A glutamate on a loop between helices stands out in this site on the DUF1878 domain-containing protein from Terribacillus, and the starting design, an 83-residue helical minibinder, surrounded it with arginines and aromatic rings. All structures and binding effects described here were computed, not measured.

Target sequence: MEEEKKSTLSFHLHLIAETGVLDKYPFRKLLIERNINEEEYAAVLKMLQRLNRLYKEQKEEGLLDYTSLLLEFVGMMPEKLYYWDVLLALREEKQDDTYKGLVDELILLDMKNRY

Starting binder sequence: MSRREREELKERARRPLRALRYLIDIRGMDPEEALRRMADYVRSEENPEEFLEIMRERVEFYPEEEREIALEGYEKIKELVGR

That glutamate, the target's Glu79, formed salt bridges with binder Arg14 and Arg58 and lay against Phe61 and Tyr62. The binder's first helix ran past the target's Gly75 toward Asn113.

The first variant paired A19V, in that helix, with G28T, in the following loop. With these swaps in place, the binder was predicted to bind far better. Ala19 had grazed the target's Gly75, and the larger valine also brushed Leu71 and Val74, perhaps filling a little hydrophobic space. Thr28 lightly met target Asn113, which binder Arg27 let go. Both swaps were carried forward.

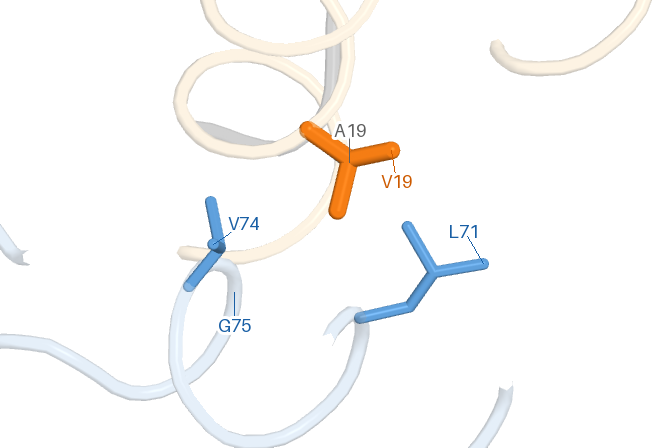
A19V beside target Leu71, Val74 and Gly75, with the old side chain gray, the new one orange and target residues blue. Dashes in these pictures mark polar contacts in a single prediction; a bond that most other predictions lack is treated as absent in the text.

Between the best design so far and a variant with E7Y and P63R, the predictions strongly favored the former. In the first helix, Tyr7 replaced a like-charge approach to target Glu39 with packing. Loop residue Pro63, however, had rested on target Lys80, whereas Arg63 put its positive charge against target Arg34. Binder Glu11 also lost its salt bridge to target Lys46, and Arg15 its hold on target Gly75.

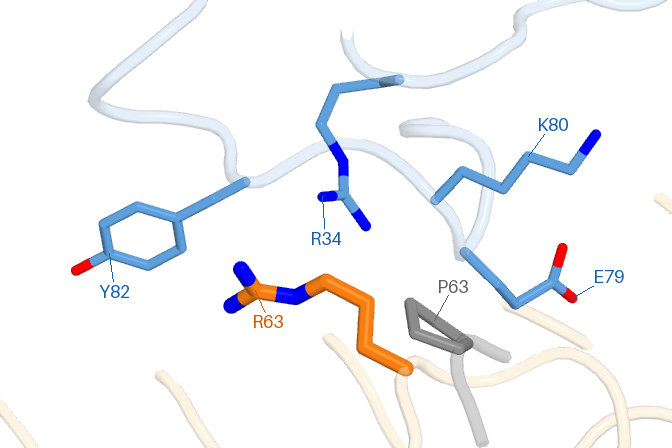
P63R near target Arg34, Glu79, Lys80 and Tyr82.

The P63W variant was expected to bind far less tightly than the best design so far. Proline had fitted against target Lys80, but with tryptophan the binder could not be placed reliably. Both replacements suggested that this loop suited a compact, rigid residue.

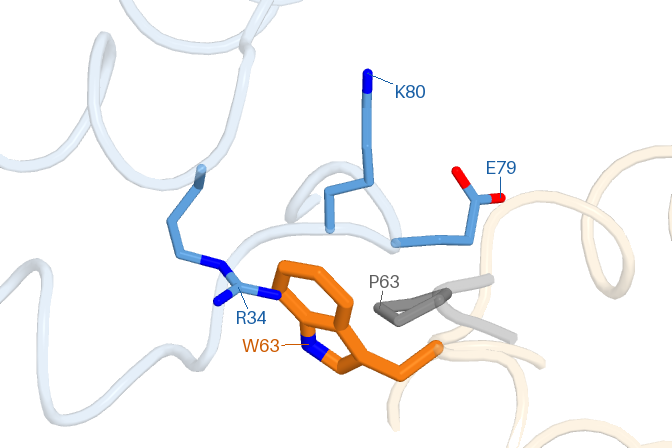
P63W, laid onto the earlier pose, near target Arg34, Glu79 and Lys80.

With T28G, the binder was predicted to bind better. Threonine had skimmed target Asn113, while the restored glycine skimmed Tyr115. Binder Ile26 gained a backbone hydrogen bond with Tyr115 and Arg27 returned to Asn113, possibly because glycine let the loop turn more freely. This swap was kept, leaving A19V as the only change from the start and thus the source of the earlier gain.

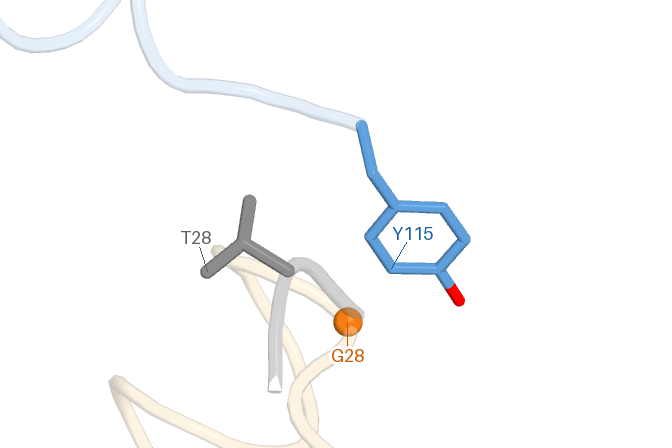
T28G near target Tyr115, with the old binder laid onto the new pose.

Of a variant with R58S and F61L in the third helix and the best design so far, the variant was the weaker predicted binder. Ser58 offered target Glu79 a hydrogen bond where arginine had supplied packing and a salt bridge. Leu61 still lay against Glu79, so the lost charge, the lost ring or both may have mattered.

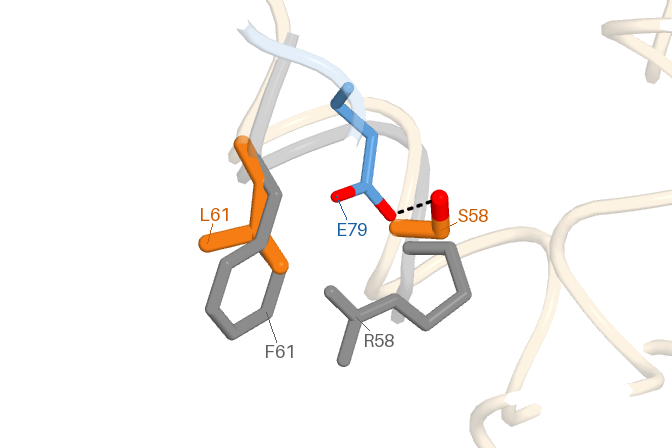
F61L and R58S beside target Glu79.

A variant carrying E11Q, R27F and G28K was expected to bind about as well as the best design so far, and was not kept. Gln11 stayed on target Met76 but gave up the salt bridge to Lys46, Phe27 met target Asn113 as arginine had, and Lys28 found no lasting partner. Binder Ile26 lost its backbone bond, while a new salt bridge from binder Lys10 to target Glu39 may have offset the losses.

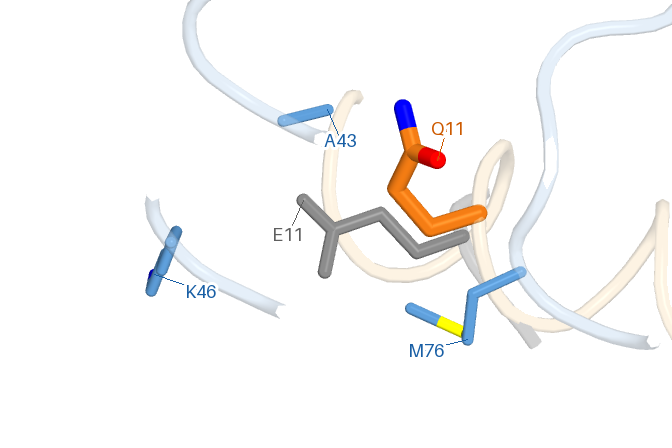
E11Q near target Ala43, Lys46 and Met76.

With I26V, R58Q and F61S in place, predicted binding was far worse, and no dependable arrangement emerged. Ile26 had leaned on target Tyr83 and Arg114, and the other two positions on Glu79. Trimming side chains at both patches probably removed too much support.

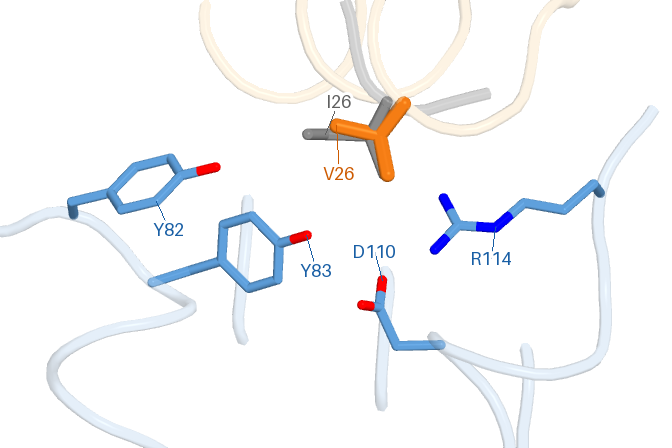
I26V near target Tyr82, Tyr83, Asp110 and Arg114.

Set against a variant with M38F, R58V and F61E, the best design so far was much the better predicted binder. Position 38, in the second helix, had no stable target contact before or after. Val58 and Glu61 both left target Glu79, which a new negative charge might repel. The binder shifted, and although its Arg18 now paired with Glu79, its Glu11 parted from target Lys46 and Met76.

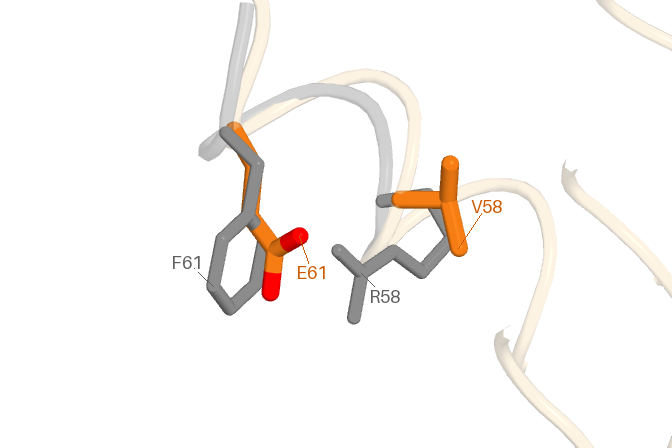
F61E and R58V, with the old binder laid onto the new pose and no target residue close enough to draw.

The variant with R18Y and R27L, both in the first helix, was expected to bind far more weakly than the best design so far. Arg18 had lain along target Gly75 and Glu79 and hydrogen-bonded to the backbone of Met77 and Leu81, while Arg27 had touched Asn113. The variant's placement was uncertain, but a stiff, neutral ring seemed a poor substitute for a flexible donor reaching into a loop.

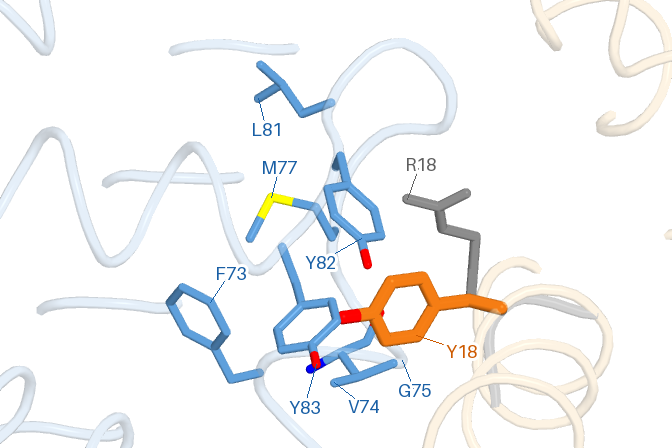
R18Y, laid onto the earlier pose, among target residues including Gly75, Met77 and Leu81.

With D25A and I26Y near the end of the first helix, the binder was predicted to bind worse. Position 25 only grazed target Tyr115 either way. Tyr26 retained the backbone bond to Tyr115 and the contact with Tyr83, trading target Arg114 for packing and a hydrogen bond with Tyr82. These contacts did not explain the decline.

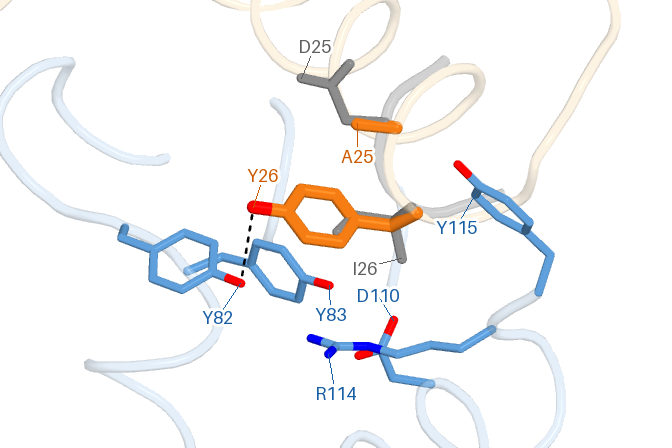
I26Y and D25A near target Tyr82, Tyr83, Arg114 and Tyr115.

Between the I54F variant and the best design so far, the predictions favored neither. Neither side chain at this third-helix position engaged the target steadily, and isoleucine was retained.

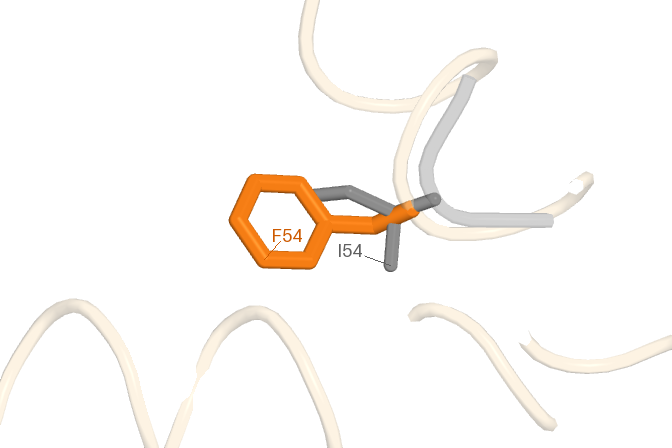
I54F, with no target residue close enough to draw.

A variant combining R15Y, R18K and V19T in the first helix was expected to bind more tightly than the best design so far. Tyr15 gave up arginine's salt bridge to target Glu72 but kept the backbone bond to Gly75 and added packing against Met76, whose sulfur-bearing side chain suits an aromatic partner. Lys18, still a flexible cation, lay along target Gly75, Met77 and Glu79 and hydrogen-bonded to the backbone of Pro78 and Leu81. Thr19, branched like valine, still brushed target Leu71 and Gly75. All three were carried forward, their separate shares unknown.

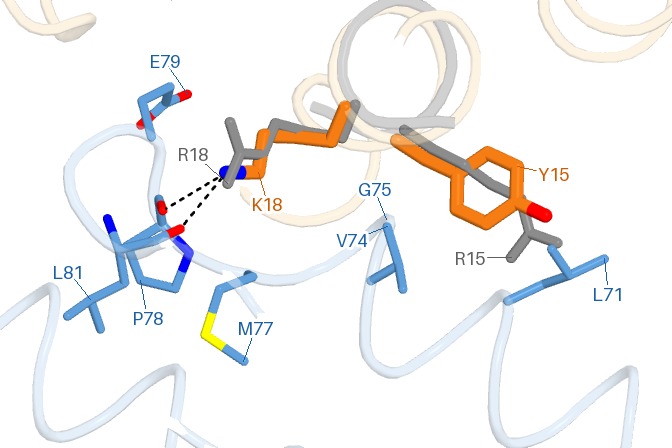
R18K and R15Y near target residues including Gly75, Met77, Pro78, Glu79 and Leu81.

With E8Q, L23F and R27M in the same helix, predicted binding fell sharply, and the binder had no convincing position. Glu8 had formed a salt bridge with target Lys46, Leu23 had just reached Leu71, and Arg27 had rested on Asn113. Lost charge or added bulk could have been responsible.

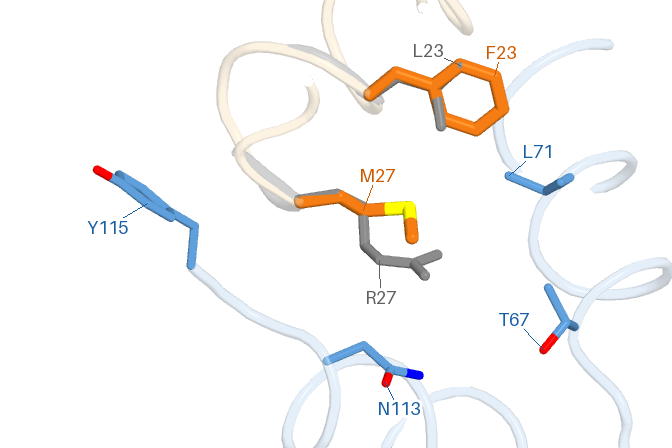
R27M and L23F, laid onto the earlier pose, near target Thr67, Leu71, Asn113 and Tyr115.

Of the best design so far and a variant with K18H and Y62K, the former was the better predicted binder. His18 bonded to the target backbone at Gly75 and Met77 instead of Pro78 and Leu81, perhaps reflecting its shorter reach. Lys62 met target Glu79 as tyrosine had, but neighboring Pro63 left target Lys80, and binder Ile26 lost its backbone bond.

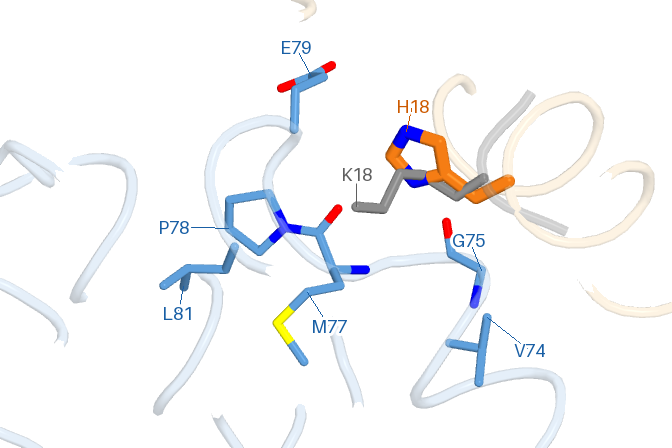
K18H near target residues including Gly75, Met77, Pro78 and Leu81.

The R12F variant was expected to bind far less tightly than the best design so far. In the first helix, Phe12 pressed against target Met76, which arginine had only skimmed, but the binder moved. Its Glu11 lost the salt bridge to target Lys46, Arg14 the contact with Pro78, and Tyr15 the backbone bond to Gly75. Closer local packing apparently cost the helix its alignment.

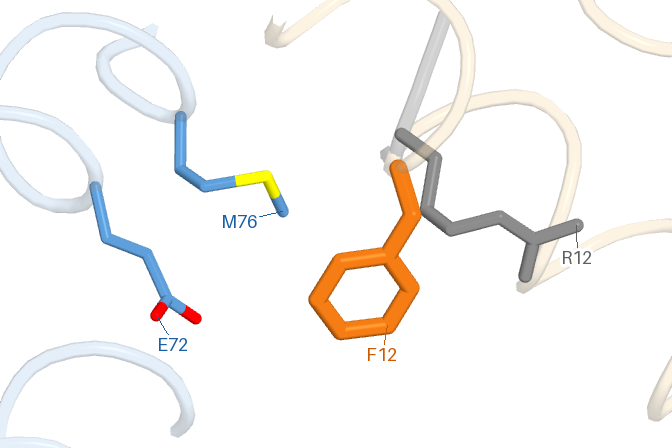
R12F beside target Glu72 and Met76.

With R14P, R27Q and Y62F in place, the binder was predicted to bind far worse and could not be positioned with confidence. Arg14 had covered target Pro78 and paired with Glu79, while Arg27 and Tyr62 had met Asn113 and Glu79, respectively. Proline, which removes the charge and tends to break helices, was the likeliest cause, though it was not tested alone.

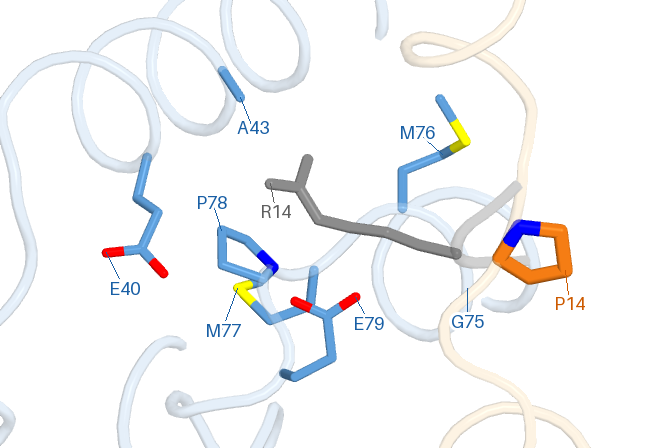
R14P, laid onto the earlier pose, near target residues including Met76, Pro78 and Glu79.

Between a variant with L23F, G28M and Y62I and the best design so far, the predictions heavily favored the latter, yielding no trustworthy complex for the variant. Leu23 and Gly28 had lightly touched target Leu71 and Tyr115, and Tyr62 had flanked Glu79. Both variants containing Phe23 thus fared badly, but each carried other swaps.

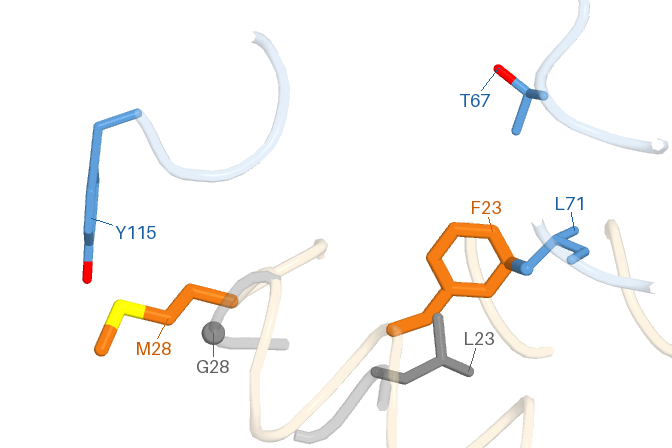
L23F and G28M near target Thr67, Leu71 and Tyr115.

The best design overall differed from the start by R15Y, R18K and A19T. It had a confidently modelled interface and was predicted to bind far better than the starting binder.

Final binder sequence: MSRREREELKERARYPLKTLRYLIDIRGMDPEEALRRMADYVRSEENPEEFLEIMRERVEFYPEEEREIALEGYEKIKELVGR

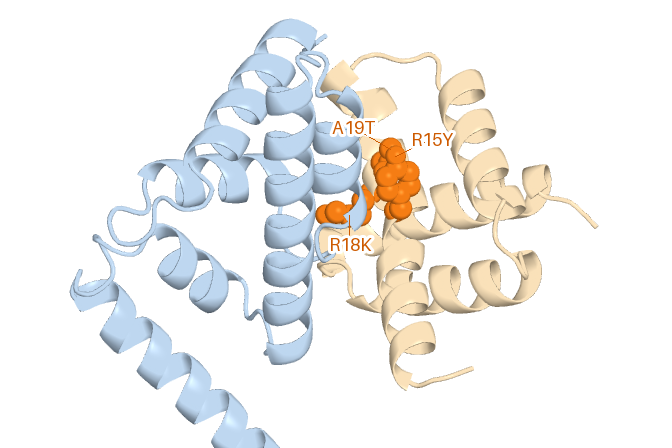
The final complex, with the target pale blue, the binder pale orange and side chains that differ from the start as orange spheres.

For this target, the predictions favored enclosing its Glu79 with positive charges at binder positions 14 and 58 and aromatic rings at 61 and 62, followed by a compact proline at 63. Along the first helix, they favored a flexible cation at 18 to reach the target's loop backbone, together with tyrosine at 15 over Gly75 and Met76 and a small branched residue at 19. The preferred design also held target Lys46 with Glu8 and Glu11, set Tyr22 against target Leu71, Val74 and Tyr83 with a hydrogen bond to Asp110, and kept Gly28 near the backbone bond from Ile26 to target Tyr115. The predictions disfavored an aromatic ring at 12 and bulky residues at 63. Less certainly, because those swaps came in groups, they also disfavored rings at 18 or 23, proline within the first helix, and stripping away the charge and packing around the target's Glu79.